# A nanobody against the *Azovibrio restrictus* thioredoxin family protein

Target sequence: MDACSAPPRFRVFCLCAEWCATCREFQPLFERVAARHDQVDFHWVDVETHGDWADALDIETFPTLAVFQDELVLHYGPTYPKELVYVRTLETLLALDAEAARAYVDQDPQRLAWQQAADVEALRGYGRQLAAG

Starting nanobody, numbered sequentially along the chain: QVQLQESGGGLVQAGGSLRLSCAASGSTSSIYTMGWYRQAPGKEREQVAGIRRRGRTKYADSVKGRFTISRDNDTVYLQMNSLKPEDTAVYYCAAREPGTYEGPEPTYYWGQGTQVTVSS

Computed backbone of the complex, before any changes:
């Protein structure tokens, strides 16, 4: 019996800090793109002000983008703050169905390594909290 | 440009204490993490302790329970208690700016180092 017929759910996090000029410049673009994808959960996370779970993150680069399809992380790392590049990259990921997303992860050792990263697990926990509420 | 000035090193008997301090000056608005590294002769430089702007700390296993890092704006302190001869090293203050898309590697700034010598 096929238990998985629903389309996958996407969540997008941008990890940033208010003192970072690049973050302040990127935020309006992030919000405009979010408004165009009302079926995707976008979350702007200020690592200085979000609760204890964000304190566990060891962010080396701002802005950092995390894109999830359900529990599978498709991207975790820097994002280029120019509209054409950001939108094209993001929308390519959002077009992946569950099978394609799994293959996309499996073909790249870095993407496989992200699945085991402590920072990614912290984000998964936060995402589960948001879904439960 | 960020400059770091360490102070507080010196010679101390085993079991004793020292307090290091490091003041950052210059363009410090982007400094996210500050901390201390050490390097003993013939060994690689290792992180001893780090602290973020919001105060989250981390420590090397070898110093947990004995060393305490703290931060007041752009000045960072390392309280070193129960010192052992193995703690003998040059201690370096470090400050880290996060990377961006165009330069994703963080930028590190280093002090000149301060010698800590623990005699038996």
């Amino acid at each position: 019996m096929d238990a998985c017929s629903a389309p996958p759910r996407f969540r997008v996090f941008c990890l940033c800090a208010e003192w970072c000029a690049t973050c302040r410049e990127f935020q309006p673009l992030f919000e405009r793109v979010a408004a165009r994808h009302d079926q995707v959960d976008f979350h702007w996370v200020d690592v200085e002000t979000h609760g204890d779970w964000a304190d566990a993150l060891d962010i080396e680069t701002f802005p950092t983008l995390a894109v999830f399809q359900d529990e599978l992380v498709l991207h975790y790392g820097p994002t280029y703050p120019k509209e054409l590049v950001y939108v094209r990259t993001l929308e390519t990921l959002l077009a992946l169905d569950a099978e394609a997303a799994r293959a996309y992860v499996d073909q790249d050792p870095q993407r496989l390594a992200w699945q085991q990263a402590a920072d990614v697990e912290a984000l998964r926990g936060y995402g589960r909290q948001l879904a439960a509420g | 440009q960020v400059q770091l000035q360490e102070s507080g090193g010196g010679l101390v008997q085993a079991g004793g204490s020292l307090r290091l301090s490091c003041a950052a000056s210059g363009s410090t608005s982007s400094i996210y993490t500050m901390g201390w590294y050490r390097q003993a002769p013939g060994k690689e430089r290792e992180q001893v302790a780090g602290i973020r702007r919001r105060g989250r700390t981390k420590y090397a296993d070898s110093v947990k329970g004995r060393f305490t890092i703290s931060r007041d704006n752009d000045t960072v302190y390392l309280q070193m208690n129960s010192l052992k001869p193995e703690d003998t090293a040059v201690y370096y203050c470090a400050a880290r700016e996060p990377g961006t898309y165009e330069g994703p590697e963080p930028t590190y700034y280093w002090g000149q180092g301060t010698q800590v010598t623990v005699s038996s």

All structures and binding effects described here were computed, not measured.

## The CDR2 and CDR3 loops

The first variant was R54K+G99R. The binder's Arg54 had lain against target Glu48 and hydrogen-bonded to its backbone, while Gly99 paired backbone to backbone with target Glu60 and Phe62. Predicted binding was reduced. No reliable pose emerged, and neither swap could be blamed individually.

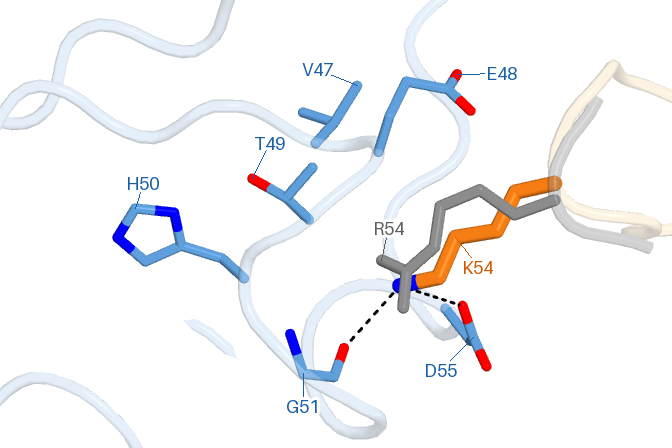
R54K near target Glu48 and Asp55, with the old side chain gray, the new one orange and target residues blue. Throughout, dashed lines are the polar contacts of just the one model drawn; the description keeps to bonds found in a majority of the models.

G99R+P106E changed the same glycine along with the binder's Pro106, which had rested on target Glu60. This variant was predicted to bind worse than the baseline, still the starting design. Its placement was uncertain, but a new carboxylate near Glu60 may have been repelled.

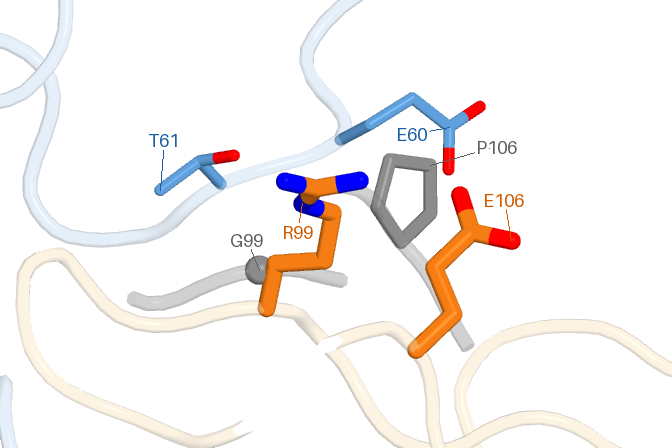
G99R+P106E beside target Glu60 and Thr61.

In S30Y+R52V+T100V, the binder's Ser30 had only grazed target Trp19, and Thr100 had brushed Thr22, Thr61 and Phe62. Arg52 had formed a salt bridge with target Asp55 and hydrogen bonds to the backbone of Asp55 and Leu57. Predicted binding fell sharply, leaving no dependable pose. Valine could make none of the arginine's polar bonds, a plausible but unisolated cause.

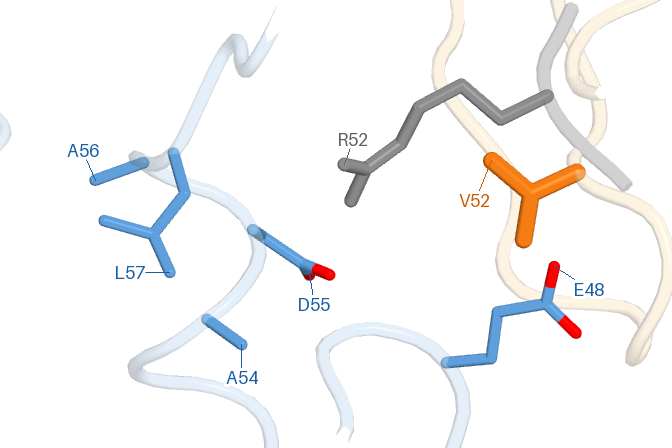
R52V near target Asp55, Ala56 and Leu57.

## Around target Trp19 and Glu60

S30N+P106H replaced the serine at the edge of target Trp19 and the proline against target Glu60. The modelled interface improved, and the variant became the baseline. Asn30 lightly touched target Trp19, Cys20 and Ala21, His106 held no consistent contact, and the binder's Arg96 lost its salt bridge to target Asp58. These contacts did not explain the gain.

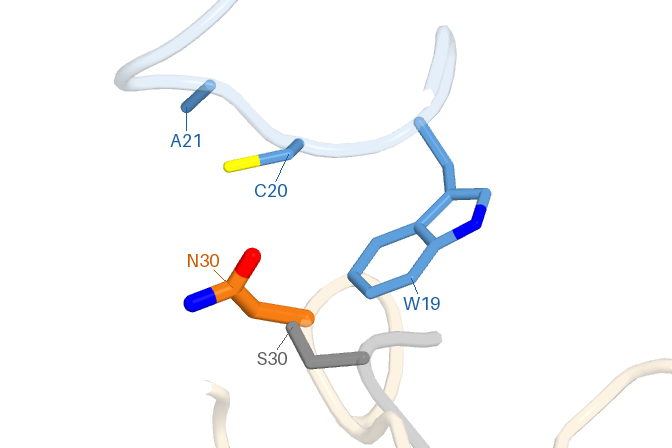
S30N beside target Trp19, Cys20 and Ala21.

Next came Y32P+R96N+T100P. In the new baseline, Tyr32 lay against target Trp19 and Phe62 and hydrogen-bonded to the Ile59 backbone. Arg96 bonded to the backbone of target Glu60, and Thr100 skimmed Thr61 and Phe62. The combination was predicted to be severely damaging and could not be placed reliably. Two prolines may have distorted the loops, while an aromatic ring and a positive charge were also lost.

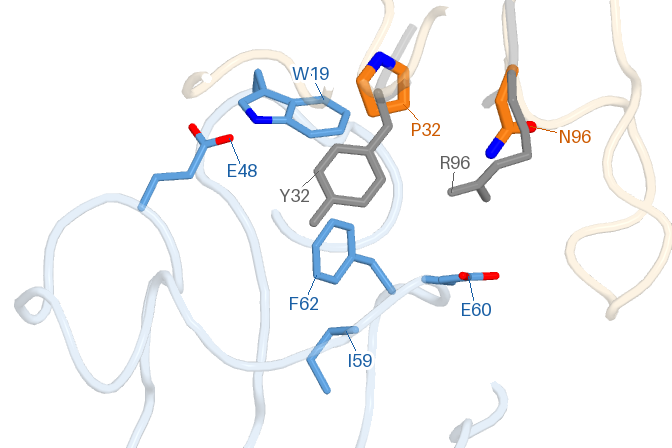
Y32P+R96N laid onto the baseline pose, near target Trp19, Glu60 and Phe62.

Y32L+R96K+G99R revisited that tyrosine and arginine, together with the glycine paired to the backbone of target Glu60 and Phe62. It was predicted to bind far better and became the baseline. Leu32 nestled against target Trp19, Glu60 and Phe62, and Lys96 formed a salt bridge with Glu60. Arg99 kept the backbone pairing, bridged to Glu60 and hydrogen-bonded to Thr61. The binder's His106 also gained a hydrogen bond to Glu60.

Surrounding this carboxylate with positive charges and donors probably helped, although no swap could be credited alone. G99R had appeared in two poorer variants, so any benefit seemed to depend on its neighbours.

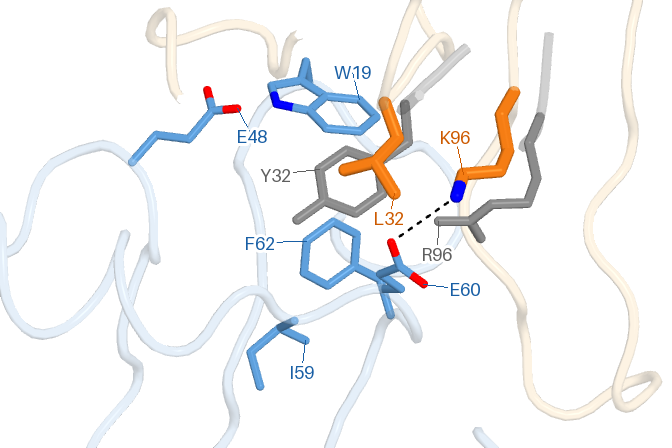
Y32L+R96K near target Trp19, Glu60 and Phe62.

L32T+R53G+R99G altered the binder's Leu32 and Arg53, both against target Trp19, and Arg99, which engaged target Glu60, Thr61 and Phe62. The modelled interface deteriorated badly, with no trustworthy pose. The smaller residues likely uncovered the tryptophan and weakened the hold on Glu60.

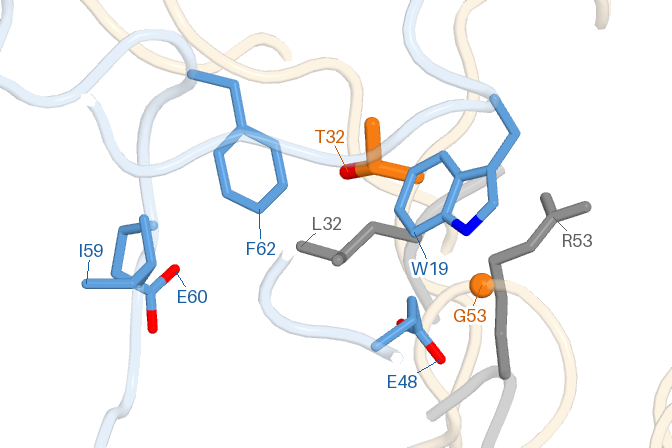
L32T+R53G near target Trp19, Glu48 and Phe62.

## The rim and the CDR3 contacts

R54W+R56Q+T100V replaced binder arginines resting on target Glu48 and Ala56, respectively, plus the threonine loosely touching target Thr22, Thr61 and Phe62. Predicted binding was greatly reduced, and the binding mode was unresolved. Removing two positive charges from an acidic surface may have contributed, as may tryptophan's bulk.

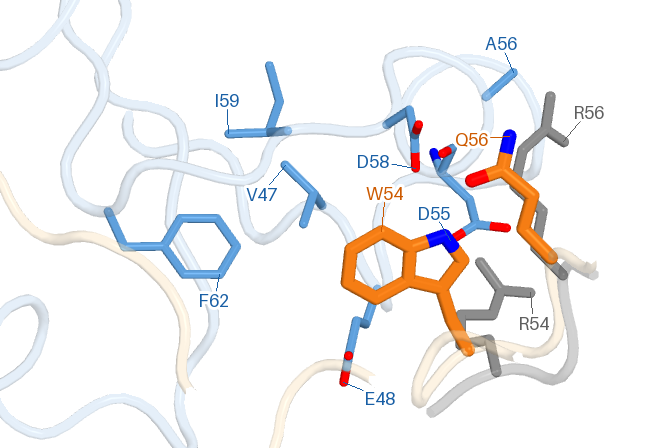
R54W+R56Q laid onto the baseline pose, near target Glu48, Asp55 and Ala56.

In I31V+H106Y, the binder's Ile31 had made glancing contact with target Trp19, and His106 had touched and hydrogen-bonded to target Glu60. The pair was predicted to bind much worse, even though both new residues kept those contacts. Elsewhere, the binder's Arg99 lost its salt bridge to Glu60, Leu32 left target Phe62, and Tyr101 left target Pro81. The larger ring at 106 may have unsettled its neighbours, but its effect was not isolated.

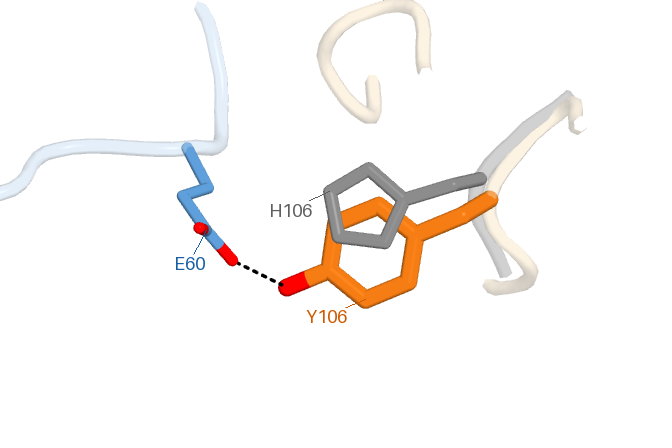
H106Y beside target Glu60.

R56N alone replaced the arginine lying on target Ala56. Predicted binding was essentially unchanged, and the baseline was kept. Asn56 just reached target Asp55, while the binder's Arg54 gained a salt bridge to that aspartate, perhaps compensating for the missing charge.

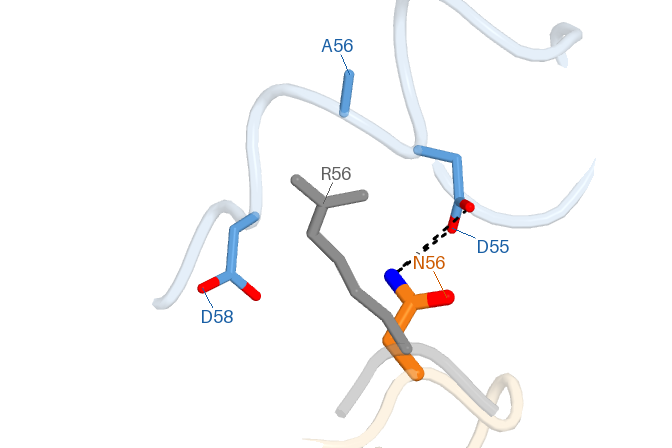
R56N near target Asp55, Ala56 and Asp58.

I31W+P98G changed the isoleucine at the margin of target Trp19 and the binder's Pro98, which sat against Trp19 and Phe62. The swaps were predicted to be highly damaging, and no convincing pose was found. Glycine would have given up proline's nonpolar contact and rigidity, and the added tryptophan may have crowded the site.

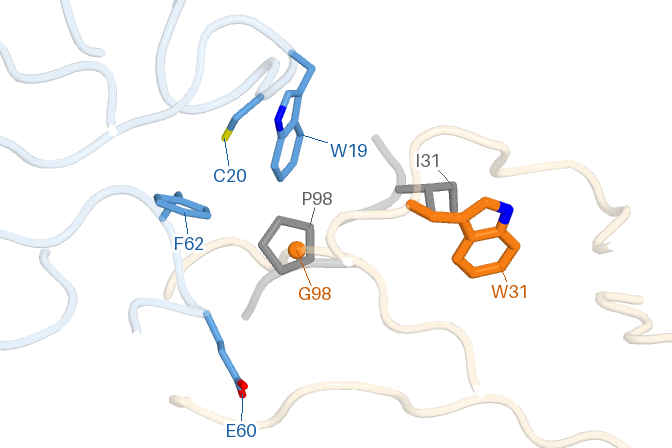
I31W+P98G near target Trp19 and Phe62.

Y101A removed a binder ring that had lain across target Thr22, Tyr80 and Pro81. It was predicted to be tolerated, with no clear gain, so the baseline stayed. Ala101 still touched Tyr80, and the binder's Glu102 came to rest there too. The ring therefore appeared dispensable.

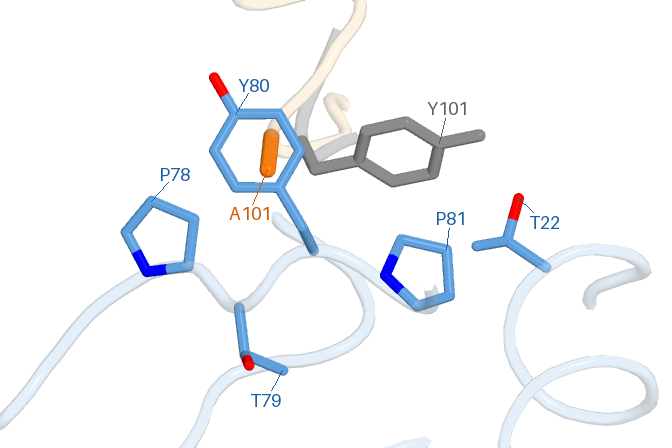
Y101A near target Thr22, Tyr80 and Pro81.

## Charges facing target Glu60 and Glu48

R56L+R99Q+T100L altered the binder's Arg56 on target Ala56, Arg99 at target Glu60, Thr61 and Phe62, and the lightly engaged Thr100. The variant was predicted to bind far worse and had no credible pose. Since Arg56 had been replaceable by asparagine, the likelier causes were the lost charge at 99 or the two leucines.

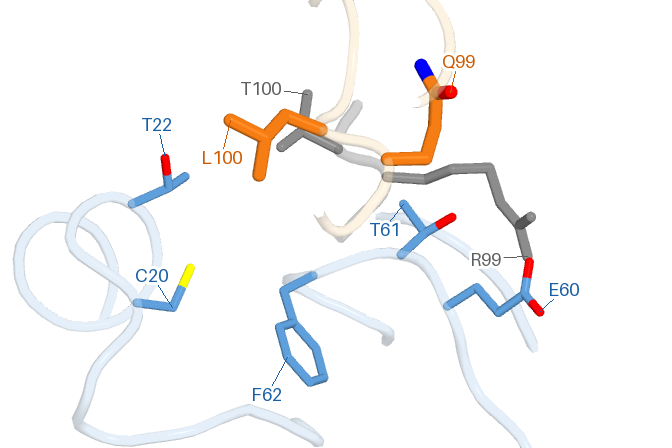
R99Q+T100L near target Thr22, Glu60 and Thr61.

H106E exchanged only the histidine hydrogen-bonded to target Glu60. The modelled interface deteriorated steeply. Glu106 placed a negative charge next to Glu60, and new salt bridges from binder Arg53 to target Glu48 and from binder Arg56 to target Asp58 did not offset the change. Repulsion was the likely reason, consistent with the earlier variant containing P106E.

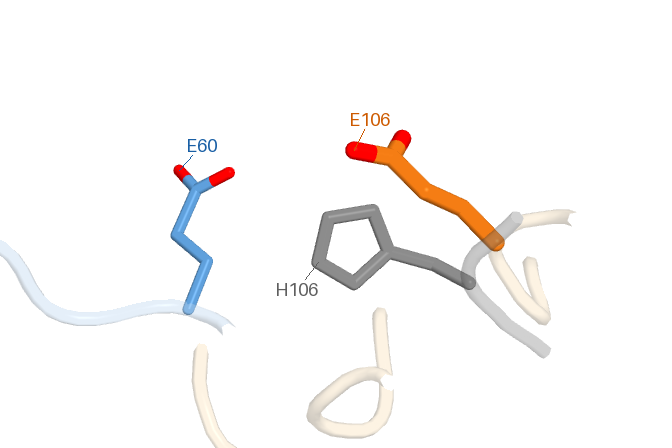
H106E beside target Glu60.

R54K was then made alone, replacing the arginine resting on target Glu48. It was predicted to be advantageous and became the baseline. Lys54 kept that contact and added a hydrogen bond to the Glu48 backbone. The binder's Asn30 also bonded to the backbone of target Ala21, and Thr100 settled against target Thr22. Lysine may have fitted better here while preserving the charge. Its poorer showing in the first variant could have reflected G99R or the different surrounding residues.

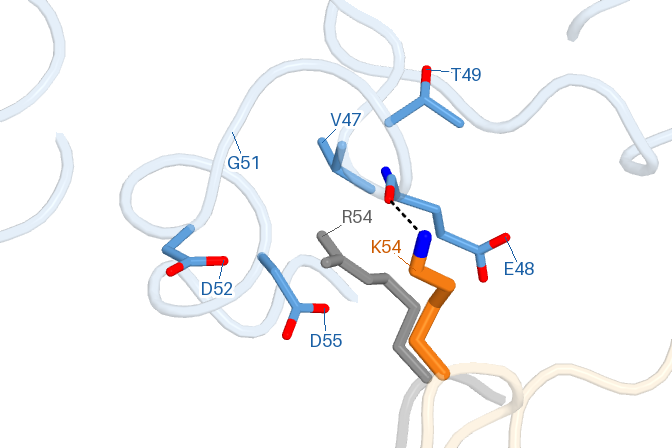
R54K near target Val47, Glu48 and Asp55.

## The whole interface

The best design carried S30N+Y32L+R54K+R96K+G99R+P106H. It was predicted to bind far better than the starting nanobody, with a confidently modelled interface.

Its sequence: QVQLQESGGGLVQAGGSLRLSCAASGSTSNILTMGWYRQAPGKEREQVAGIRRKGRTKYADSVKGRFTISRDNDTVYLQMNSLKPEDTAVYYCAAKEPRTYEGPEHTYYWGQGTQVTVSS

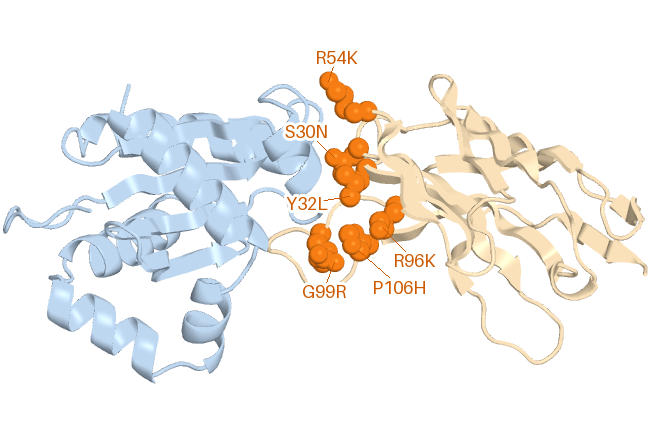
The final complex, with the target pale blue, the binder pale orange and side chains that differ from the start as orange spheres.

The predictions favored surrounding target Glu60 with positive or hydrogen-bonding side chains, here Lys96, Arg99 and His106, while retaining backbone pairing at binder position 99. They favored compact nonpolar residues, Leu32 and Pro98, against target Trp19 and Phe62, with Arg53 also covering Trp19. A basic CDR2 suited the remaining acidic surface, with Lys54 at target Glu48 and Arg52 and Lys58 at target Asp58. At the edges, binder position 56 tolerated asparagine and position 101 tolerated alanine.

The clearest thing to avoid was a negative charge beside target Glu60. Predicted binding also fell in variants that shrank the residues covering Trp19, removed several positive charges, or replaced binder Ile31 or Thr100, although those swaps were only ever tested in combination.